Biochemist: A phenylalanine on the target's first helix sits among several binder side chains. The target is a GldM C-terminal domain-containing protein from Spirosomataceae, a gliding motility-associated protein.

Its sequence: MNTATYFLSLVLYYLASLTGNPGTSRFQHCAAAFLGSGMIVNEYTPSGKCSVTMKATGDLSVQTVDLGRAGAKAVEPIAFRIAIRDKDTKTLLSFSGEAMKKIAIEKVLARCKKGDAIILLTTDETYALPHNEIQVQ

The starting 70-residue minibinder: SVIRDFLKQQGLSLWELLYIHYAFKRDPFFFMEMYKGAAGTDDDEEAEAMVEETIETLEELIEEKIEELQ

A model of the two together, with the target as the first chain:
Amino acid sequence: MNTATYFLSLVLYYLASLTGNPGTSRFQHCAAAFLGSGMIVNEYTPSGKCSVTMKATGDLSVQTVDLGRAGAKAVEPIAFRIAIRDKDTKTLLSFSGEAMKKIAIEKVLARCKKGDAIILLTTDETYALPHNEIQVQ
Amino acid sequence: SVIRDFLKQQGLSLWELLYIHYAFKRDPFFFMEMYKGAAGTDDDEEAEAMVEETIETLEELIEEKIEELQ
């Protein structure tokens, strides 16, 4: 077994130990950010991007998704926290110490300016949130 | 490539690929250290290259799986 194959075997073993047997648990481990009923990421692919304007309204949530022929569909909200990355200092400031399942995005944007980023963090490490950064425009 | 062949042999679902990809992107230094331990090396450049290649390969496989759904 070459080094690359051995390394990847260790990776899969490690990640399986965190989530039990993820190969048998369909669609419960990937999530996306939503504003109301609309998914924020422009496409659910590795190159997908999230943005909102300072004028955005509605409930911000993180929900698990079902990826099917029609694209990603929201299934169940999960707990998350919010941090804001300041465009000027690049520092990451916690918005709130407590996890939440939804929040009016207006409350988050009140702490933001154009160019900041809203960073979403799931509290349960077993969930993947690949599009966790929302650019404020 | 060796990485691509190995990952395809595992029969990973789209969700498993997305999860692994997320794990690498969230904490690449953790996987660099895991690689260095596995390879018996202190070479940070080699470890970084391996992690980067793995991420790129996962992205390719994810895109292929998404195209299969269409």

Structural biologist: That is the target's Phe7. Every structure and outcome here is computed, by comparing predicted interfaces, and none is measured. Each round makes swaps in the binder and is judged against the template, the best design so far.

Biochemist: Round one is Phe24→Met and Glu59→Lys. Phe24 rests against target Phe7 and Val11, Glu59 against target Pro46. What happens to affinity?

Structural biologist: Nothing meaningful is predicted. Met24 keeps only Phe7, and Lys59 still meets Pro46. Methionine seems greasy enough to stand in for the ring.

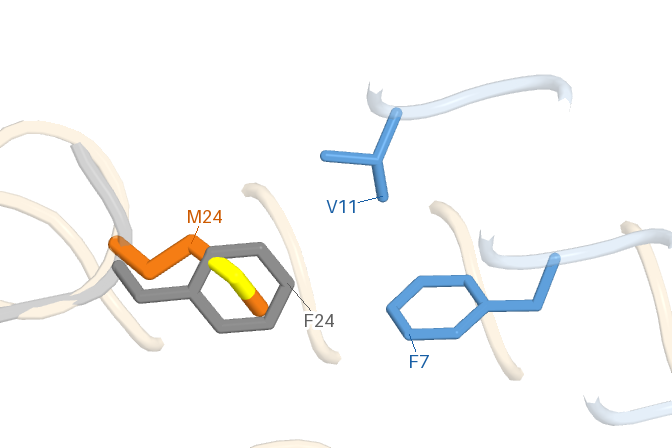
Phe24→Met beside target Phe7 and Val11, with the old side chain gray, the new one orange and target residues blue. These views use one predicted model apiece and draw its polar contacts as dashes; some don't hold up in repeat predictions, and the text doesn't count them.

Biochemist: Next, Glu63→Met and Leu69→Arg, on helix 4. Glu63 grazes target Pro46, and Leu69 skims target Leu67 to Arg69. Should I prioritize them?

Structural biologist: No particular reason; predicted binding is unchanged. Met63 meets target Thr45 and Arg69 hydrogen-bonds to the target's Leu67 backbone, but these peripheral contacts apparently add little.

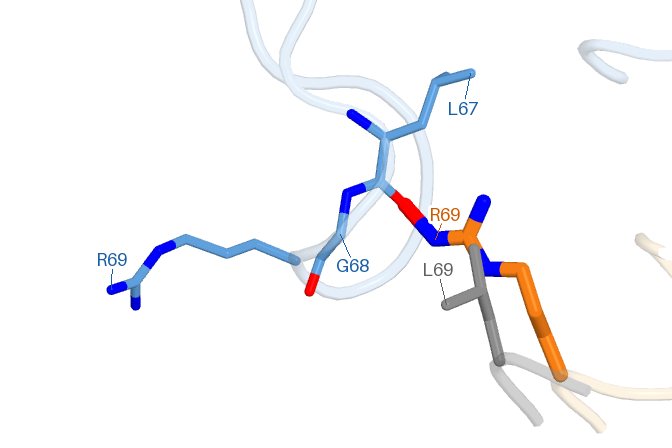
Leu69→Arg beside target Leu67, Gly68 and Arg69.

Biochemist: Phe24→Tyr alters the ring facing target Phe7 and Val11, and Ala39→Gln a residue just brushing target Thr3. Upgrade or downgrade?

Structural biologist: A large predicted downgrade, with no reliable docking. The hydroxyl may suit that nonpolar patch poorly, though Gln39 could also be responsible.

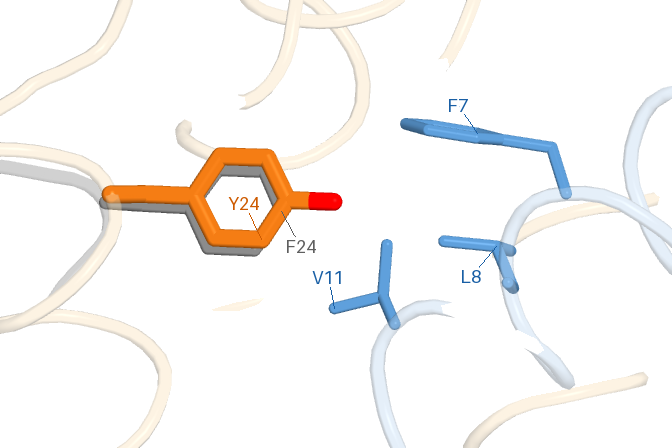
Phe24→Tyr near target Phe7, Leu8 and Val11.

Biochemist: Now Phe24→His, Phe31→His and Glu59→Asp. Both rings touch target Val11, and Glu59 touches Pro46. A weaker or stronger partner?

Structural biologist: Far weaker, the prediction suggests, and the binder finds no settled position. Two polar rings against a hydrophobic helix face are the likely problem.

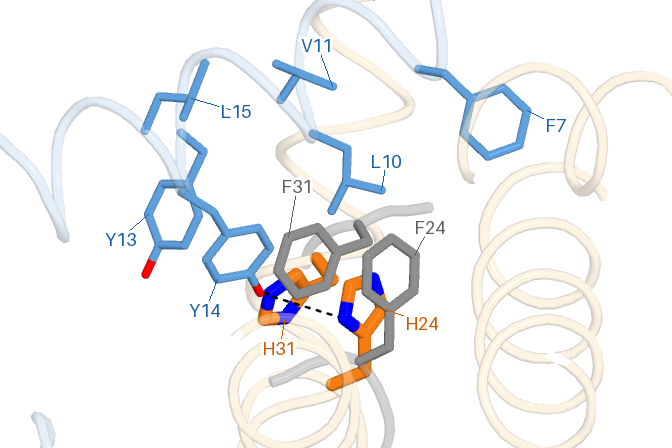
Phe31→His and Phe24→His near target Phe7, Val11 and Tyr14.

Biochemist: Take Gln10→Asn and Trp15→Glu. Gln10 touches target Leu12; Trp15 covers target Cys30, Val65, Asp66 and Leu67. True or false: this binds less well than the template?

Structural biologist: False; it is predicted to bind far better and becomes the template. Asn10 keeps Leu12. Glu15 hydrogen-bonds to the target's Leu67 backbone, despite the like charge of Asp66 nearby. Binder Leu18 and His21 reach target Pro46, and binder Arg26 bonds to the target's Glu125 backbone. Shedding the bulky indole may let helix 2 settle, but neither swap is isolated.

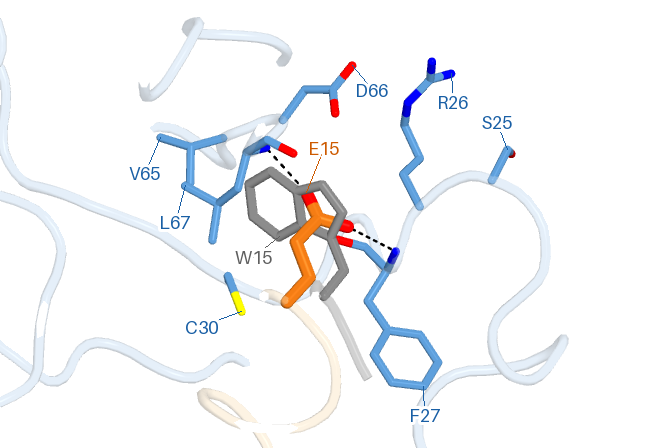
Trp15→Glu near target Cys30, Val65, Asp66 and Leu67.

Biochemist: Then Glu15→Gln, at that position beside target Asp66 and Leu67, with Phe24→Met against target Phe7 and Val11. Does it bind better?

Structural biologist: No, about the same in the model. Gln15 removes the charge conflict and bonds to the target's Val65 and Leu67 backbones, while Met24 hardly reaches Phe7. Either both matter little or they cancel.

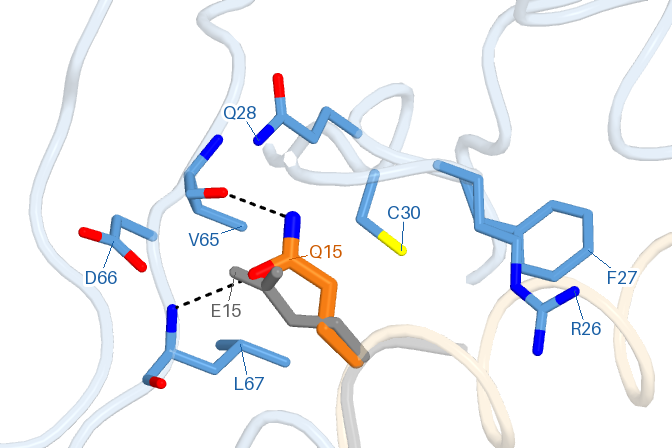
Glu15→Gln near target Cys30, Val65, Asp66 and Leu67.

Biochemist: What do Phe6→Ser, Tyr19→Asn and Met50→Tyr do to affinity? Phe6 covers target Thr5, Leu8, Ser9 and Leu12. Tyr19 lies among target Leu15, Phe27 and Ala128, bonding to the Thr126 backbone. Met50 touches target Ala4 and Phe7.

Structural biologist: They sharply lower predicted affinity. Tyr50 keeps both partners, but Ser6 reaches only target Ala4 and Thr5, and Asn19 only Phe27 and Gln28. Their new hydrogen bonds probably cannot replace the surface two rings buried.

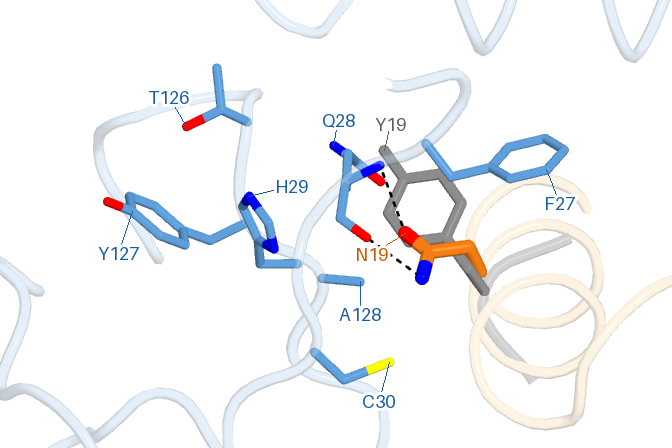
Tyr19→Asn near target Phe27, Gln28, Thr126 and Ala128.

Biochemist: Should I prioritize Glu15→Gln, Phe24→Lys and Tyr35→Glu? Glu15 bonds to target Leu67, both rings flank target Phe7, and Tyr35 also meets Thr3.

Structural biologist: No; predicted binding falls steeply, and no dependable complex forms. Gln15 was tolerated earlier, so I suspect the charges placed around Phe7.

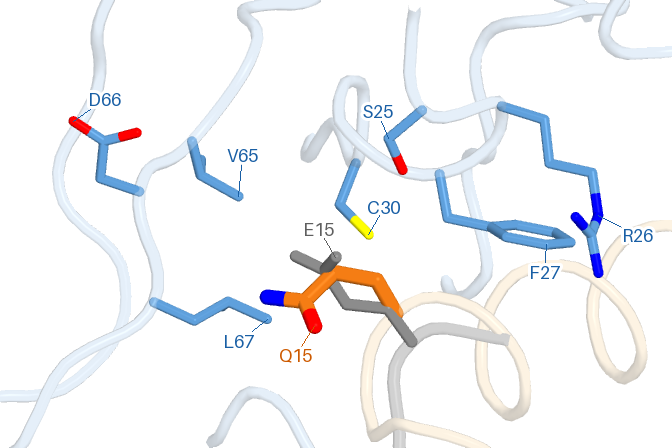
Glu15→Gln near target Phe27, Cys30, Asp66 and Leu67.

Biochemist: Next come Glu16→Tyr, Tyr22→Met and Ala38→Ser. Glu16 touches target Phe27, Tyr22 lines target Ala128 to Pro130, and Ala38 meets target Tyr6 and Phe7. Upgrade or downgrade?

Structural biologist: A major downgrade, as computed. Tyr16 adds a bond to the target's Ala16 backbone and Met22 keeps its neighbors, but Ser38 loses Phe7. Binder Glu15 loses its Leu67 bond and Leu18 leaves Pro46, hinting that helix 2 shifts. No single culprit emerges.

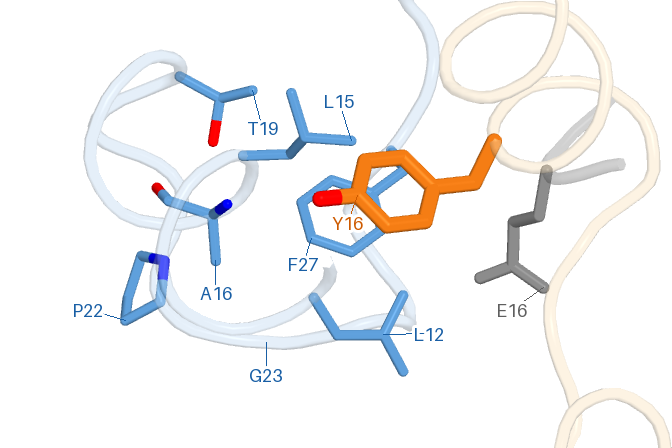
Glu16→Tyr near target Leu15, Ala16 and Phe27.

Biochemist: And Glu15→Gln, beside target Leu67, with Tyr22→Leu along target Ala128 to Pro130? Weaker or stronger?

Structural biologist: Much weaker, by prediction. Gln15 touches only target Cys30, Leu22 misses Pro130, and binder Tyr19 loses its bond to target Thr126. Given the earlier tolerance of Gln15, this loop probably prefers tyrosine at binder position 22.

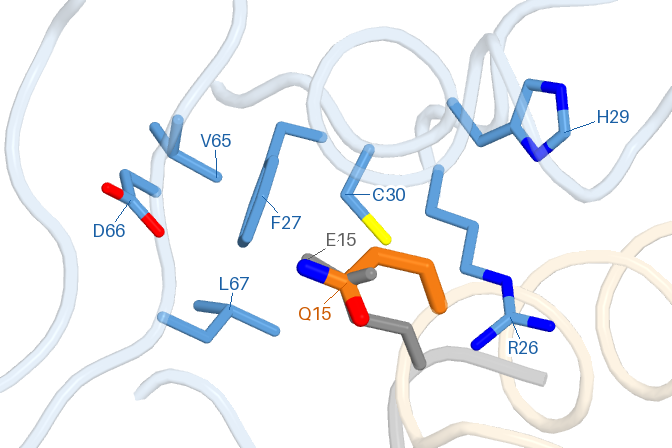
Glu15→Gln near target Phe27, Cys30 and Leu67.

Biochemist: Consider Val2→Ile, Leu12→Arg and Phe24→Arg. Val2 grazes the target's N-terminal end, binder Leu12 has no lasting contact, and Phe24 meets target Phe7 and Val11. True or false: binding drops below the template's?

Structural biologist: True, it is predicted to bind far less well, with no trustworthy placement. Arg24 is my suspect, putting charge against nonpolar side chains, although the others aren't cleared.

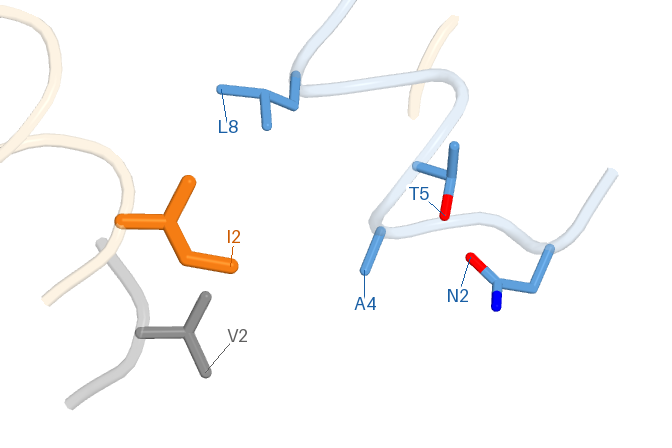
Val2→Ile near target Asn2, Ala4, Thr5 and Leu8.

Biochemist: Is binding better with Leu12→Asp, Ala38→Arg and Ala39→Met? Leu12 is that uninvolved loop residue, Ala38 faces target Tyr6 and Phe7, and Ala39 brushes target Thr3.

Structural biologist: No, far worse in the model. Asp12 stays out of contact. Arg38 trades its partners for target Leu10, and Met39 takes them over, while binder Asn10 loses target Leu12. Bulk where helix 3 approaches closely may displace the binder.

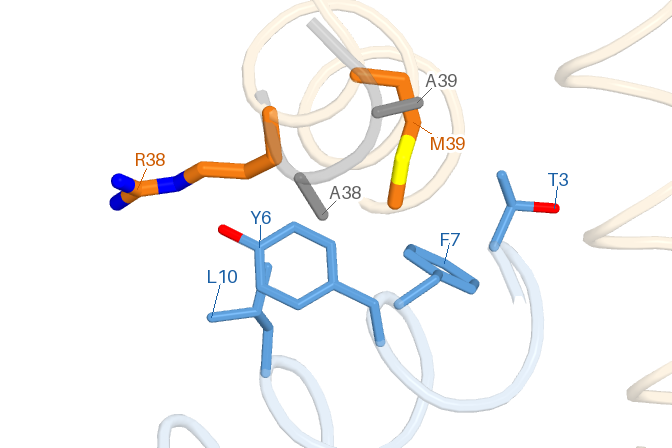
Ala38→Arg and Ala39→Met near target Thr3, Tyr6, Phe7 and Leu10.

Biochemist: Now Glu15→Asn, Tyr19→Thr and Tyr35→Ser. Glu15 bonds to target Leu67, Tyr19 to target Thr126, and Tyr35 covers target Thr3 and Phe7. What happens to affinity?

Structural biologist: The computed affinity drops a long way. Asn15 touches Leu67 without the bond, Thr19 retains only target Phe27 and Ala128, and Ser35 only Phe7. Small polar side chains probably leave gaps where the tyrosines sat.

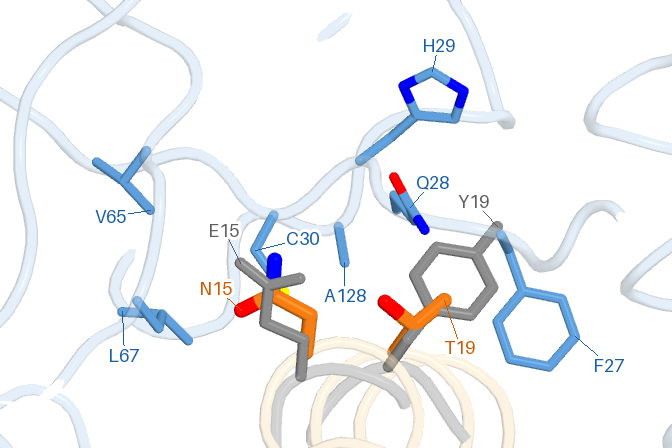
Tyr19→Thr and Glu15→Asn near target Phe27, Cys30, Leu67 and Ala128.

Biochemist: Should I prioritize Phe31→Tyr with Glu59→Asp? Phe31 touches target Val11, and Glu59 has no consistent partner in this template.

Structural biologist: Yes; predicted binding rises, and this is the new template. Tyr31 keeps Val11 and Asp59 just brushes target Pro46, so the contacts don't explain the gain. It does make Asp59 an unlikely cause of the loss in round four.

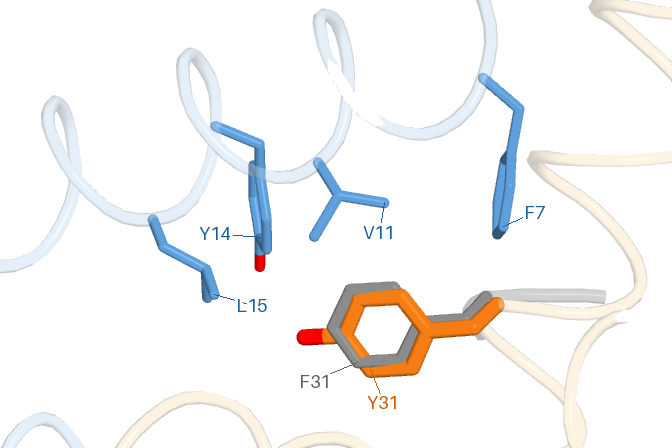
Phe31→Tyr near target Val11, Tyr14 and Leu15.

Biochemist: Next are Leu18→Tyr, Phe30→Met and Ile62→Thr. Leu18 lies along target Tyr44 to Pro46, Phe30 on target Tyr14, and Ile62 on Pro46. Upgrade or downgrade?

Structural biologist: A predicted upgrade, and all three enter the template. Met30 and Thr62 keep their partners. Tyr18 bonds to the target's Tyr44 backbone and extends to Cys30, Leu67 and Pro130. Binder Tyr19 moves its backbone bond to target Glu125, and Tyr22 gains one to target Thr122. Tyr18 bridging these loops is a plausible explanation, though it isn't tested alone.

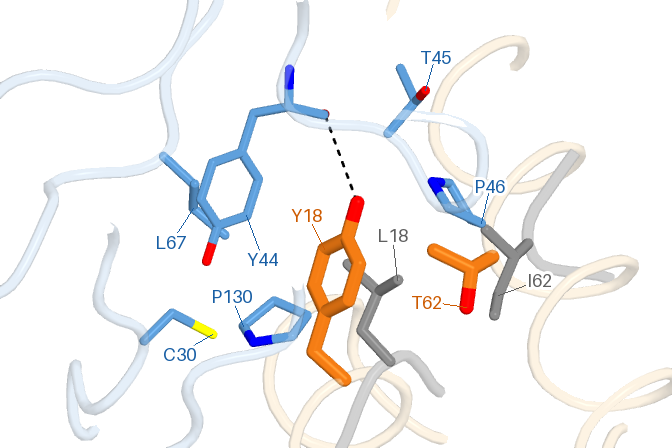
Leu18→Tyr and Ile62→Thr near target Cys30, Tyr44, Pro46, Leu67 and Pro130.

Biochemist: Ile3→Glu replaces a contact with target Leu8, and Glu16→Gln a residue now without a regular partner. Weaker or stronger?

Structural biologist: Weaker, it appears from the prediction. Glu3 touches target Ala4 and Leu8, and Gln16 reaches target Phe27. A carboxylate is probably poor company for leucine, despite the added contacts.

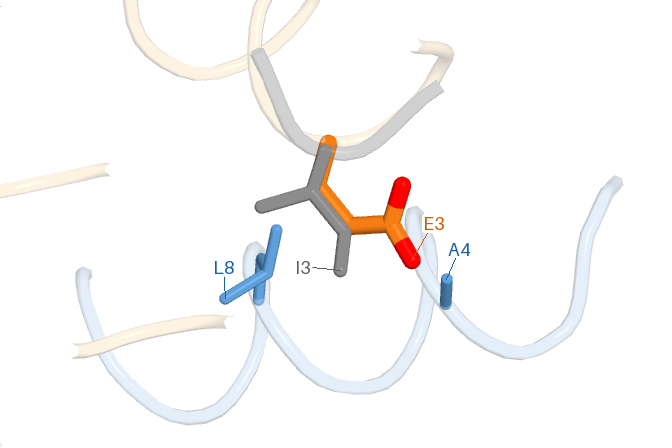
Ile3→Glu beside target Ala4 and Leu8.

Biochemist: Then Glu15→Arg and Glu63→Gln. Glu15 now touches just target Cys30, and Glu63 target Pro46. True or false: this binds less well than the template?

Structural biologist: False; it is expected to bind about as well. Arg15 adds target Phe27, Gln63 loosens its touch on Pro46, and binder Tyr18 loses Pro46. Tolerating a reversal suggests that position 15's charge matters little here.

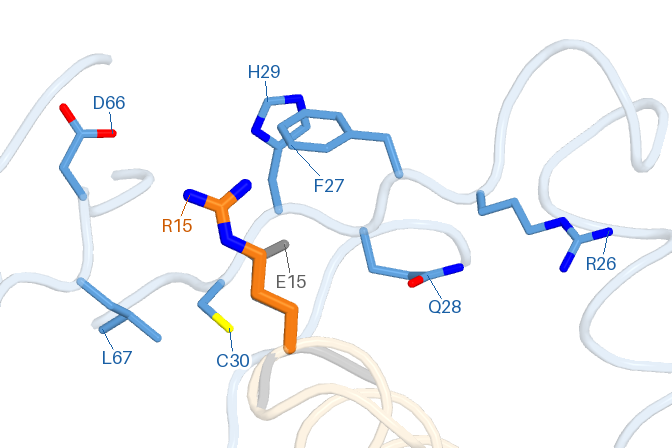
Glu15→Arg near target Phe27, Cys30 and Asp66.

Biochemist: Does it bind better with Phe24→Val and Met50→Asp? Both old residues touch target Phe7, with Phe24 also on Val11 and Met50 on Ala4.

Structural biologist: No, the prediction is far worse. Neither replacement holds any contact, and binder Met34 loses target Tyr14. Valine is probably too short, and aspartate both short and charged.

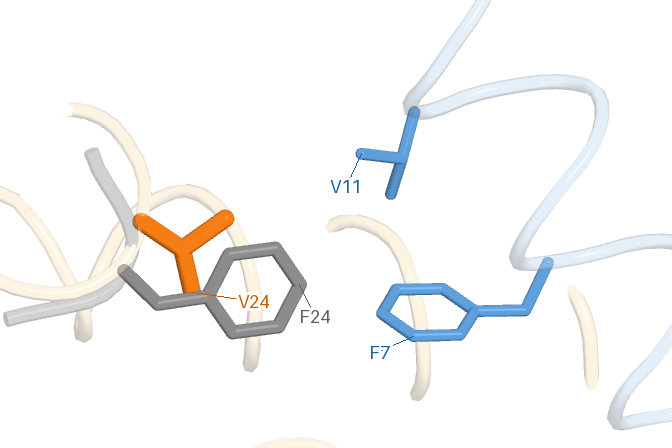
Phe24→Val beside target Phe7 and Val11.

Biochemist: Which design comes out best overall?

Structural biologist: The round fifteen template, carrying Gln10→Asn, Trp15→Glu, Leu18→Tyr, Phe30→Met, Phe31→Tyr, Glu59→Asp and Ile62→Thr. Its modelled interface is confident, and it is predicted to bind far better than the start.

Its sequence: SVIRDFLKQNGLSLEELYYIHYAFKRDPFMYMEMYKGAAGTDDDEEAEAMVEETIETLDELTEEKIEELQ

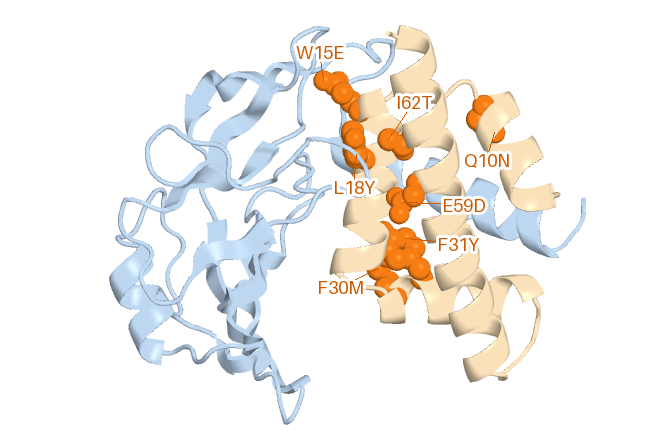
The final complex, with the target pale blue, the binder pale orange and side chains that differ from the start as orange spheres.

Biochemist: So what does this target want from a binder?

Structural biologist: The predictions favor hydrophobic cover for its first helix: binder Phe24, Met34, Tyr35, a small Ala38 and Met50 around target Phe7, with Ile3 and Phe6 against target Leu8. Methionine can serve at 24, and Tyr31 sits well on target Val11. For the target's loops, they favor tyrosines at binder positions 18, 19 and 22, combining broad rings with backbone hydrogen bonds. Position 15 accepts glutamate, glutamine or arginine, and helix 4's far end seems forgiving.

They disfavor charged or polar replacements around target Phe7 and Leu8, shrinking the aromatics at binder positions 6, 19, 22 and 35, and bulk at 38 and 39. Because the swaps come in groups, each of these preferences remains an inference.